# Mutations at the interface of a minibinder and a lysozyme inhibitor domain protein

The target is a C-type lysozyme inhibitor domain-containing protein from Devosiaceae.

Target sequence: MRHFHALPLAAAALLITTGLSHAQATTGASLSLTLESAGDIERRIVTYQCEDEQALSVQYVNAAPNFLAIVPVDGVNHVFATTISASGARYVSGPYEWWSHQGEGTLRDLMQDEDAEPLATCTEVSNTP

Starting binder sequence: PPIRGYVVADRELTPEELERIREEAEREAEEAEEDEDQIIFYVLQRGPNGTRRLTIFIFTRAQ

Structure prediction before any mutation:
Amino acid sequence: MRHFHALPLAAAALLITTGLSHAQATTGASLSLTLESAGDIERRIVTYQCEDEQALSVQYVNAAPNFLAIVPVDGVNHVFATTISASGARYVSGPYEWWSHQGEGTLRDLMQDEDAEPLATCTEVSNTP
Amino acid sequence: PPIRGYVVADRELTPEELERIREEAEREAEEAEEDEDQIIFYVLQRGPNGTRRLTIFIFTRAQ
Repeated sequence: MRHFHALPLAAAALLITTGLSHAQATTGASLSLTLESAGDIERRIVTYQCEDEQALSVQYVNAAPNFLAIVPVDGVNHVFATTISASGARYVSGPYEWWSHQGEGTLRDLMQDEDAEPLATCTEVSNTP
Repeated sequence: PPIRGYVVADRELTPEELERIREEAEREAEEAEEDEDQIIFYVLQRGPNGTRRLTIFIFTRAQ
């Protein structure tokens, strides 16, 4: 997982080595995910402005049959997968739900009561007012 | 913000090639001067028989 100037095989294996005792990246943990599709793959980044003045950047990946949204939750990107929805696009990751519909998006913690306030209520940023 | 890195290959990459790209992307993420805590990097490649592959790397910057 590390070198191509040197054979990565060597590197990857060796690294460890090198034991795979723990992450060696100085940047911290990383995620690697590979999707394959018979059709075209589309990716889109959509920026939202949320209540409380936060900006939220969601990356949508359409690689049929896999449809994902990468959504930050507390500053950490989570990979959400699509799920059944009567309207709009609904994505889930663990206890979290991201629902997008007509330029709006809502992040919820599904372990809380249905009456609980969303974690974020957001509107897609327009380029022009 | 826009994507920080994006590589397109018109063939299937070997595991060694992907690892080299990952290592370079990780180094770039460590050197980035942005305030973001995470950097996302994409590699789009063609698979056999006209399929497509997208590899997504998410790097978290150390505290």

All structures and changes in binding described here are computed predictions, not measurements.

## Strand 2 and its neighbours

The first design applies P2I+E16K+Y42R to the starting binder. Pro2 and Glu16 have no lasting target contact, whereas Tyr42, on binder strand 2, lies against target Arg43 and Gln59 and hydrogen-bonds to the latter. The variant shows greatly reduced predicted binding, and the starting binder remains the current lead. No reliable bound arrangement emerges. Replacing an aromatic ring with a positive charge beside target Arg43 is a plausible cause, although Y42R is not tested alone.

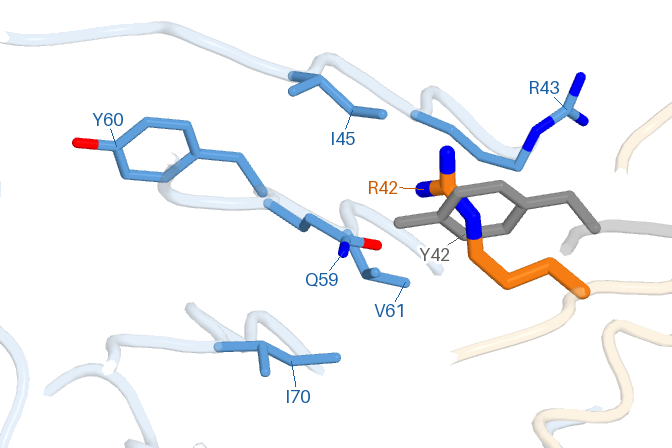
Y42R near target Arg43, Gln59 and Ile70, with the old side chain in gray, the new one in orange and target residues in blue. In every panel, a dashed line is a polar contact in that particular model; the text goes by what most predictions agree on, which may be fewer bonds.

Q38S+I58M+R61K spans strands 2 and 3. Binder Gln38 contacts target Val76 and hydrogen-bonds to Asn77, Ile58 pairs with and rests against target Leu31, and Arg61 grazes target Thr27. The predicted binding outlook is positive, and this design becomes the current lead. Ser38 keeps the hydrogen bonding, and Met58 reaches target Asn77 as well as Leu31. Binder Asp37 now meets target Gly75, and binder Ile40 replaces Ile56 against target Ile70. A smaller residue at 38 and a longer one at 58 may fit together better, but their effects are not separated.

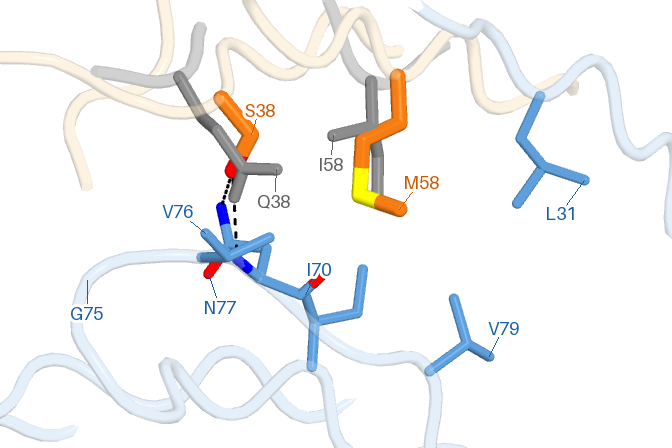
I58M and Q38S with target Leu31, Ile70, Val76, Asn77 and Val79.

I40S removes a strand 2 side chain that sits against target Ile70 and Asn77. Its predicted effect is to weaken binding, so it is not kept. Ser40 hydrogen-bonds to target Gln59, and binder Met58 picks up target Ile70. These contacts apparently do not make up for the hydrophobic packing of the isoleucine.

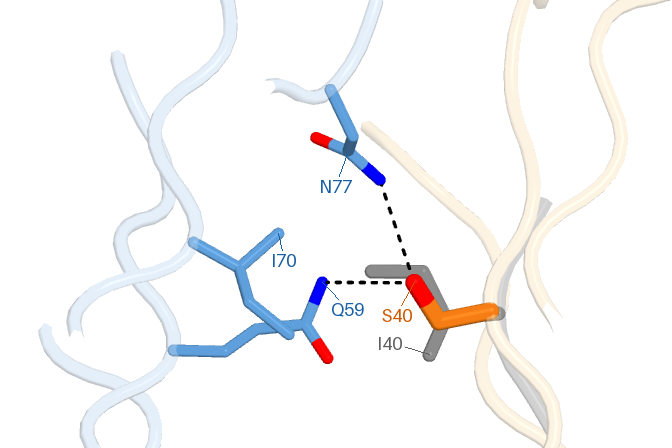
I40S with target Gln59, Ile70 and Asn77, the old binder overlaid on the new pose.

In E26D+Y42H+I56F, the binder residues replaced are Glu26, which brushes target Thr27 from the helix, Tyr42, which engages target Arg43 and Gln59, and Ile56, whose backbone pairs with target Leu33. In the prediction, the combination seems to hurt binding badly, and it is dropped. Asp26 has no stable contact, His42 keeps the hydrogen bond to target Gln59 but not the packing against it, and Phe56 gains target Leu33 and Ile70. Binder Leu44 loses target Ile41. The smaller ring at 42 may cover this surface less well, though the other mutations could contribute.

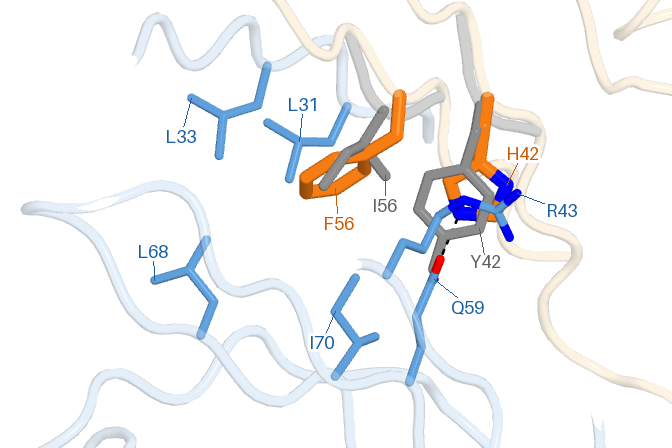
I56F and Y42H with target Leu33, Arg43, Gln59 and Ile70, the old binder overlaid on the new pose.

## Along strand 3

E34A+R52Q+R53I changes Glu34, a loop residue with no steady target partner, and neighbouring arginines on strand 3. Arg52 pairs with the backbone of target Ser37 and leans on Ile41, while Arg53 forms a salt bridge with target Glu36. The variant shows sharply reduced predicted binding and is discarded. It cannot be placed on the target with confidence. Losing the salt bridge and the long arginine side chains may loosen this end of the strand.

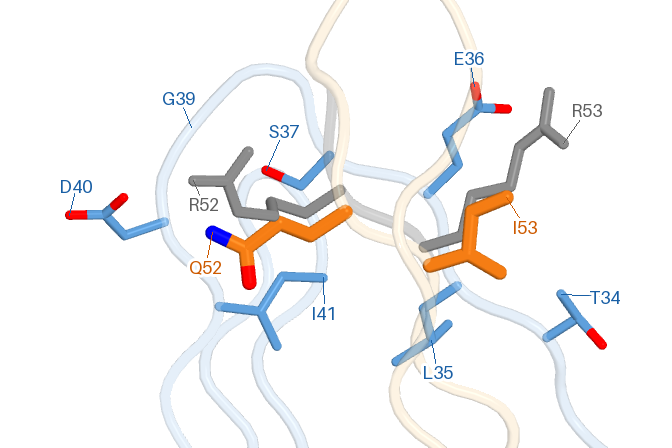
R52Q and R53I with target Thr34, Glu36, Ser37 and Ile41.

R53N+T60W+K61W also replaces the partner of target Glu36, along with Thr60, whose backbone bonds to target Gly28 and Ala29, and Lys61, which skims target Ala25 to Gly28. The computed outlook is strongly negative, and the current lead stands. Asn53 touches target Glu36 without a salt bridge. Trp60 spreads over target Ala29 to Leu31 and Val76 and bonds to the Asn77 backbone, but gives up the bond to Gly28, while Trp61 makes little contact. The binder shifts, and its Ser38 loses the bond to the target Asn77 backbone. Lost charge pairing, added bulk or both may be responsible.

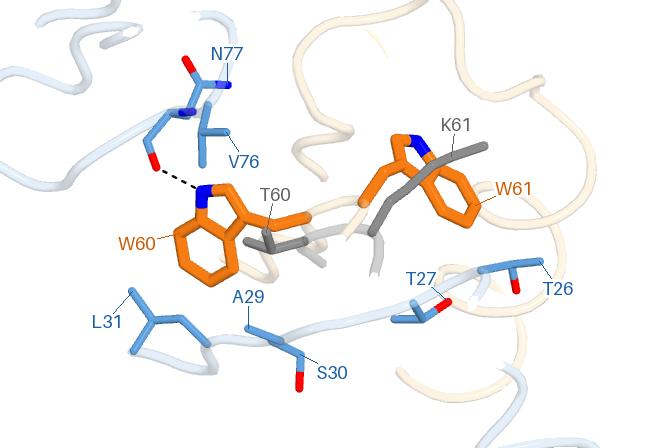
T60W and K61W with target Thr27, Ala29, Leu31, Val76 and Asn77.

M58N alters only the methionine that lies against target Leu31 and Asn77. Its predicted effect is to weaken binding greatly, and Met58 is retained. Asn58 preserves the backbone pairing with target Leu31 but loses the side-chain packing. The binder moves, with Asp37 leaving target Gly75 and Ile56 meeting target Ile70. This site probably needs a nonpolar side chain, since a short amide is costly to take out of water and covers little of a leucine.

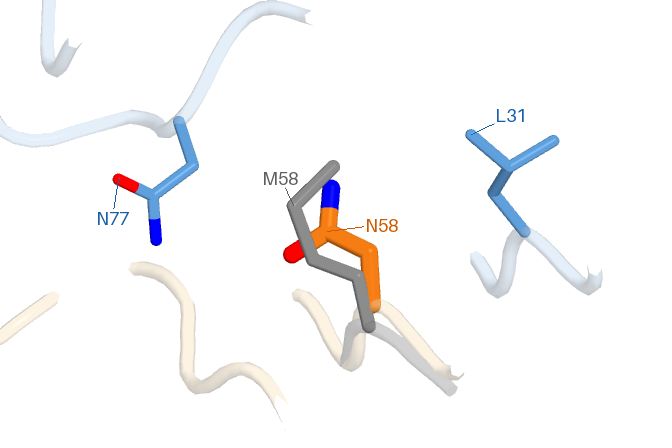
M58N with target Leu31 and Asn77, the old binder overlaid on the new pose.

P1R+F57I+K61A replaces Pro1, which has no regular target contact, Phe57, which covers target Ser32, and Lys61, loosely beside target Ala25 to Gly28. As modelled, it seems to hurt binding severely and is not carried forward. Arg1 finds no partner, and Ile57 and Ala61 only graze the target. A flat ring at 57 may cover the target strand better than a branched side chain, although that mutation is not isolated.

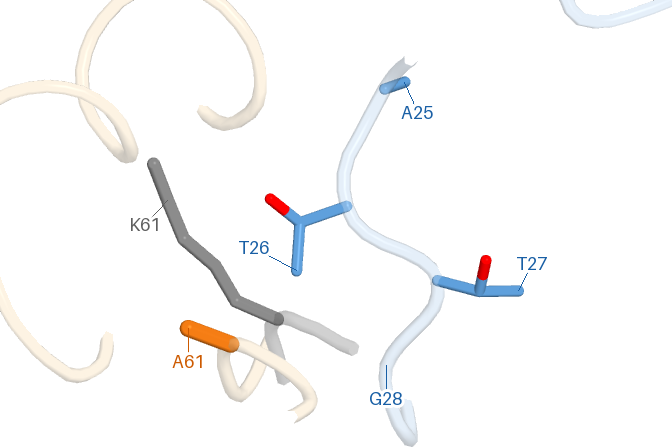
K61A with target Ala25, Thr26, Thr27 and Gly28.

## The loops and the rim of the sheet

Y6I+D37E+F59L affects separate patches: binder Tyr6 rests on target Arg43, Asp37 on target Gly75 and Val76, and Phe59 on target Ser30. The variant shows reduced predicted binding and is set aside. Each new side chain makes only glancing contact, although binder Thr60 adds a hydrogen bond to the target Ala29 backbone. The loss may reflect thinner packing at any of these sites.

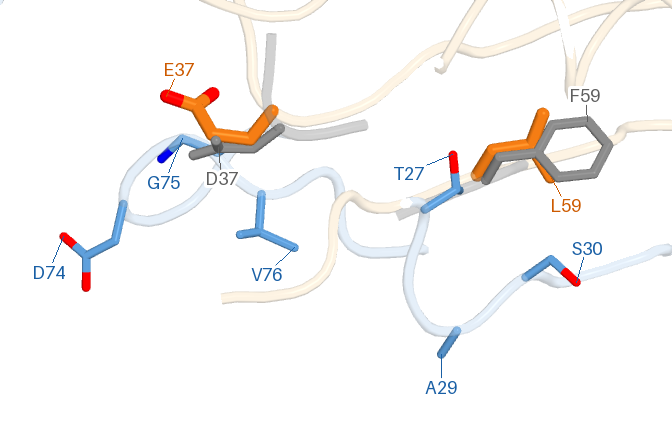
D37E and F59L with target Ala29, Ser30, Gly75 and Val76.

S38E replaces the serine that hydrogen-bonds to the backbone and side chain of target Asn77. The predicted outlook is negative, so Ser38 stays. Glu38 keeps this bonding and adds packing against target Val76 and Asn77, but binder Asp37 loses target Gly75. A longer, charged side chain next to Asp37 may unsettle the binder loop.

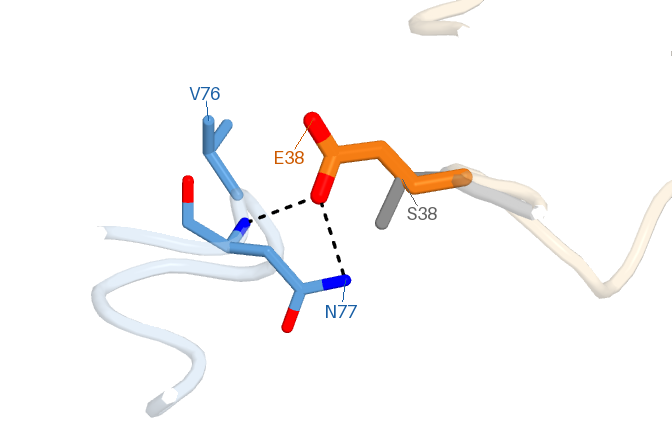
S38E with target Val76 and Asn77, the old binder overlaid on the new pose.

Q45Y changes a strand 2 glutamine that has no persistent target contact. Its predicted effect is to strengthen binding, and the design becomes the current lead. Tyr45 only brushes target Thr34, so the contacts do not explain the gain. Tyrosine is well suited to β-strands and might steady the binder's sheet.

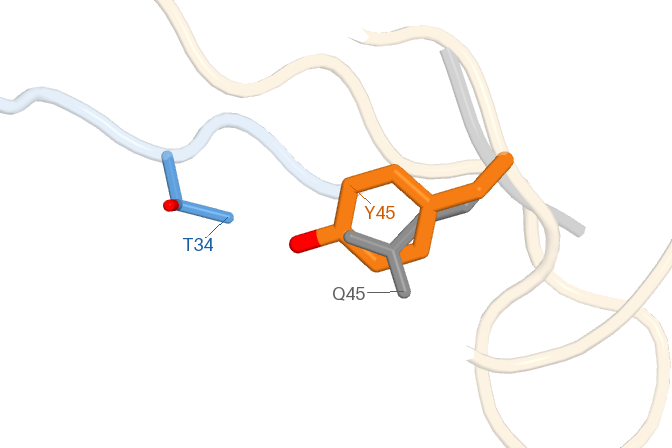
Q45Y with target Thr34, the old binder overlaid on the new pose.

I3T+E28R+I56L involves Ile3, a loop residue against target Arg43 and Ile45, Glu28, a helix residue without a target partner, and Ile56, paired with the target Leu33 backbone. It seems binding-neutral in the prediction and is not adopted. Thr3 and Arg28 make no steady contact, Leu56 adds packing against target Leu33, and binder Leu44 loses target Ile41. These changes may cancel, or each may matter little.

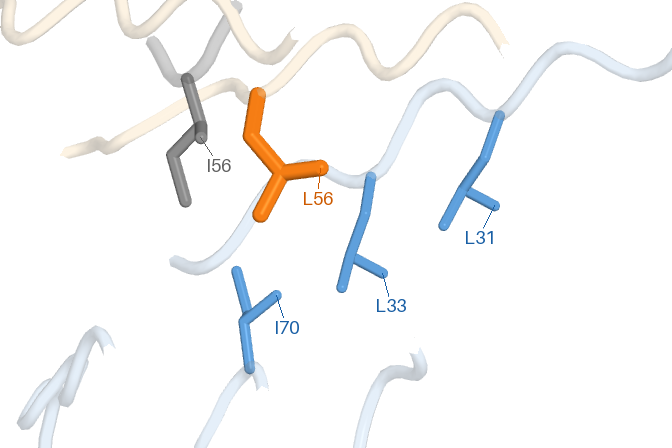
I56L with target Leu31, Leu33 and Ile70.

I3V alone shortens the side chain beside target Arg43 and Ile45. The variant shows essentially unchanged predicted binding, and the current lead is kept. Val3 still meets target Ile45, suggesting that the lost contact with Arg43 is dispensable.

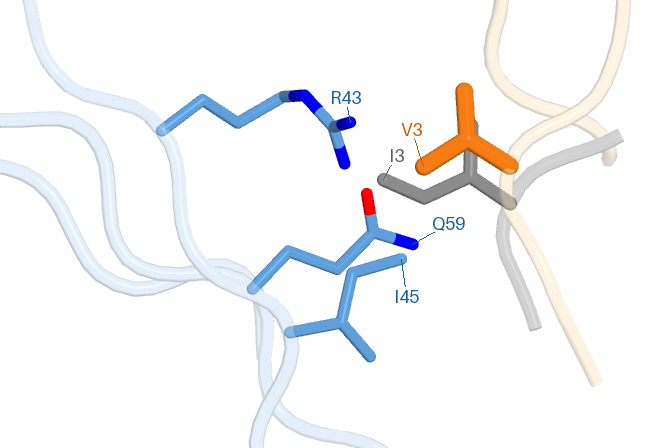
I3V with target Arg43, Ile45 and Gln59.

I3A cuts back further the isoleucine that lies on target Arg43 and Ile45. The computed outlook is neutral, and the current lead again stays. Ala3 only skims target Arg43, Ile45 and Gln59, and the binder shifts position. Packing from this loop residue appears to contribute little.

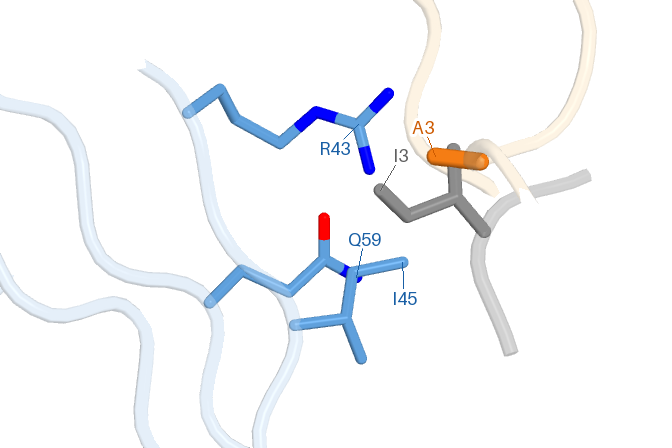
I3A with target Arg43, Ile45 and Gln59.

E26Q+E31W+F59Y alters helix glutamates that lack steady target contacts in the current lead, together with Phe59, which covers target Ser30. The predicted effect is to leave binding about as it is, and none of the mutations is kept. Gln26 and Trp31 gain no partners, and Tyr59 still lies on target Ser30, consistent with either aromatic ring serving there.

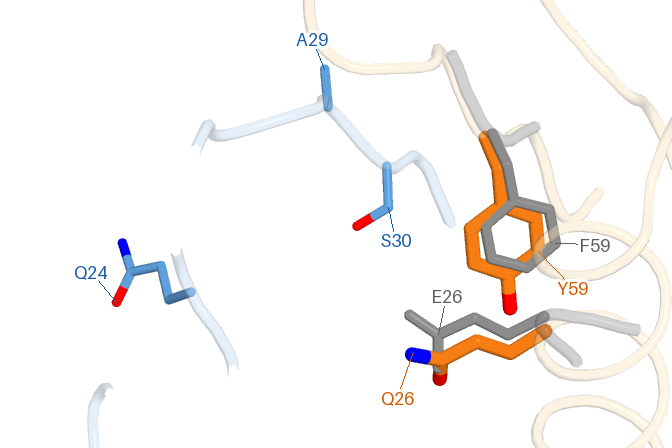
F59Y and E26Q with target Gln24, Ala29 and Ser30.

I3V+Y6F+D37I replaces Ile3, against target Arg43 and Ile45, and Tyr6 and Asp37, which in the current lead only graze target Arg43 and Gly75, respectively. As modelled, it seems to help binding, and it becomes the current lead. Val3 has no steady contact, while Phe6 settles against target Arg43 and Ile37 against target Gly75. Binder Ser38 gains target Val76, and binder Met58 gains target Val79. Because I3V alone is neutral, the benefit probably comes from the more hydrophobic residues at 6, 37 or both.

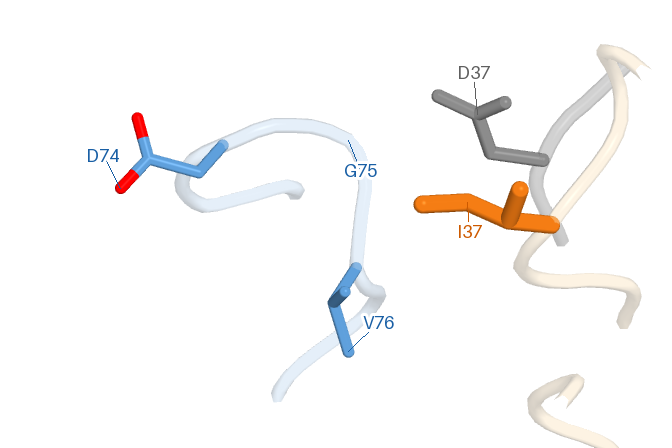
D37I with target Asp74, Gly75 and Val76.

## The sheet face and the helix

R27K+I40T+L54K changes Arg27, a helix residue with no lasting target contact, Ile40, which lies on target Ile70, and Leu54, which pairs with the target Leu35 backbone and nestles against Ile41 and Val61. The variant shows greatly reduced predicted binding and is dropped. No dependable complex is obtained. A charge at 54 and a hydroxyl at 40 probably suit these hydrophobic partners poorly, in line with I40S.

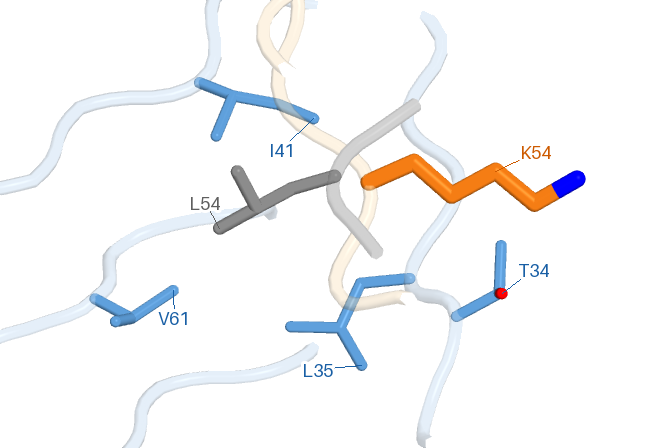
L54K with target Leu35, Ile41 and Val61, the variant overlaid on the earlier design's pose.

E26P replaces a helix glutamate in light contact with target Thr27. The predicted outlook is negative, and Glu26 is retained. Pro26 grazes target Thr26, while binder Ile37, Phe59 and Thr60 lose their packing against target Gly75, Ser30 and Val76, respectively. Proline lacks the backbone NH used in helical hydrogen bonding, so a distorted helix may disturb contacts elsewhere.

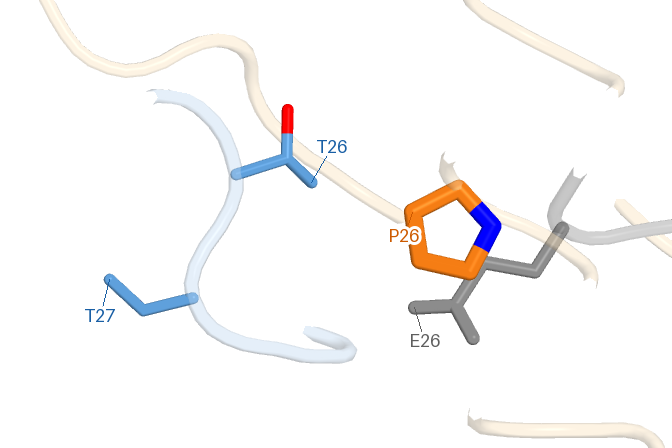
E26P with target Thr26 and Thr27.

S38T+Y45G+L54I alters Ser38, which engages target Val76 and Asn77, Tyr45, which brushes target Thr34, and Leu54, against target Ile41 and Val61. Its predicted effect is to weaken binding greatly, and the current lead stands. Thr38 loses target Val76 and the hydrogen bond to the Asn77 side chain, Gly45 has no contact, and Ile54 keeps the leucine's partners while adding packing against target Leu35. Binder Leu44 and Thr60 lose target Ile41 and Val76, respectively. Glycine may loosen strand 2, but the newly β-branched residues could also contribute.

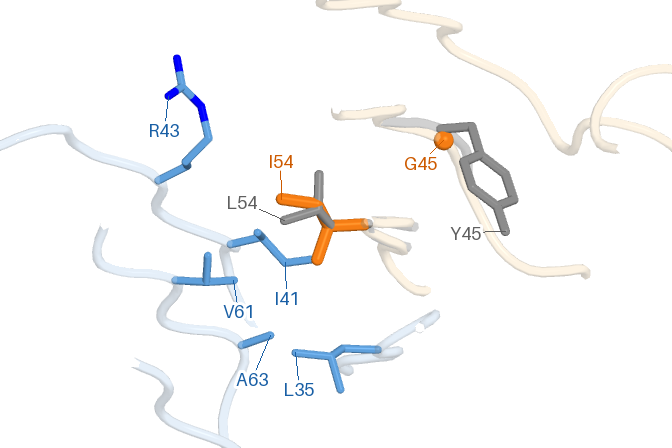
L54I and Y45G with target Leu35, Ile41 and Val61, the old binder overlaid on the new pose.

## The whole interface

The best design carries I3V+Y6F+D37I+Q38S+Q45Y+I58M+R61K. Its interface is modelled with confidence, and its predicted binding is far better than that of the starting binder.

Final binder sequence: PPVRGFVVADRELTPEELERIREEAEREAEEAEEDEISIIFYVLYRGPNGTRRLTIFMFTKAQ

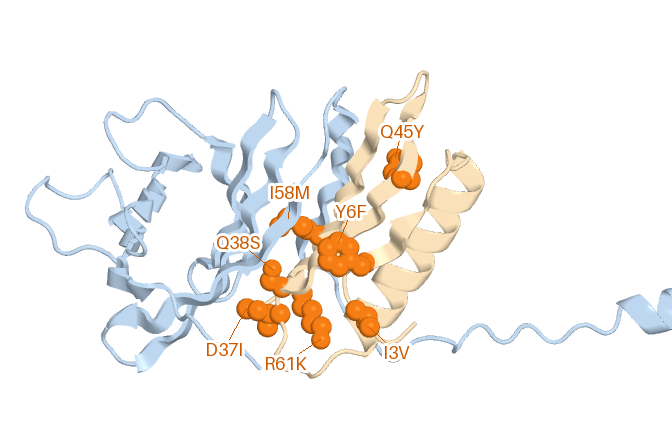
The final complex, with the target in pale blue, the binder in pale orange and side chains that differ from the start as orange spheres.

The predictions favor a binder whose strand 3, from Arg52 to Thr60, pairs backbone to backbone with target Ser37 to Gly28. Side-chain packing matters alongside this pairing. The clearest evidence is for nonpolar residues at binder positions 40 and 58, with Ile40 against target Ile70 and Met58 against target Leu31, Asn77 and Val79. At 38, a small serine that hydrogen-bonds to target Asn77 is preferred to glutamate. Tyrosine is favored at binder position 45 despite scarcely meeting the target.

Designs with several mutations give less direct support for Tyr42 against target Arg43 and Gln59, hydrophobic Leu54 against target Ile41 and Val61, and positively charged Arg53 beside target Glu36. They also point to aromatic rings at binder positions 6, 57 and 59, and to isoleucine at 37. Binder position 3 tolerates smaller side chains.

The predictions disfavor short polar residues at binder positions 40 and 58, glutamate at 38 and proline at helix position 26. Less certainly, they disfavor positive charge at 42 or 54, glycine at 45, tryptophans at 60 and 61, and loss of the salt bridge to target Glu36.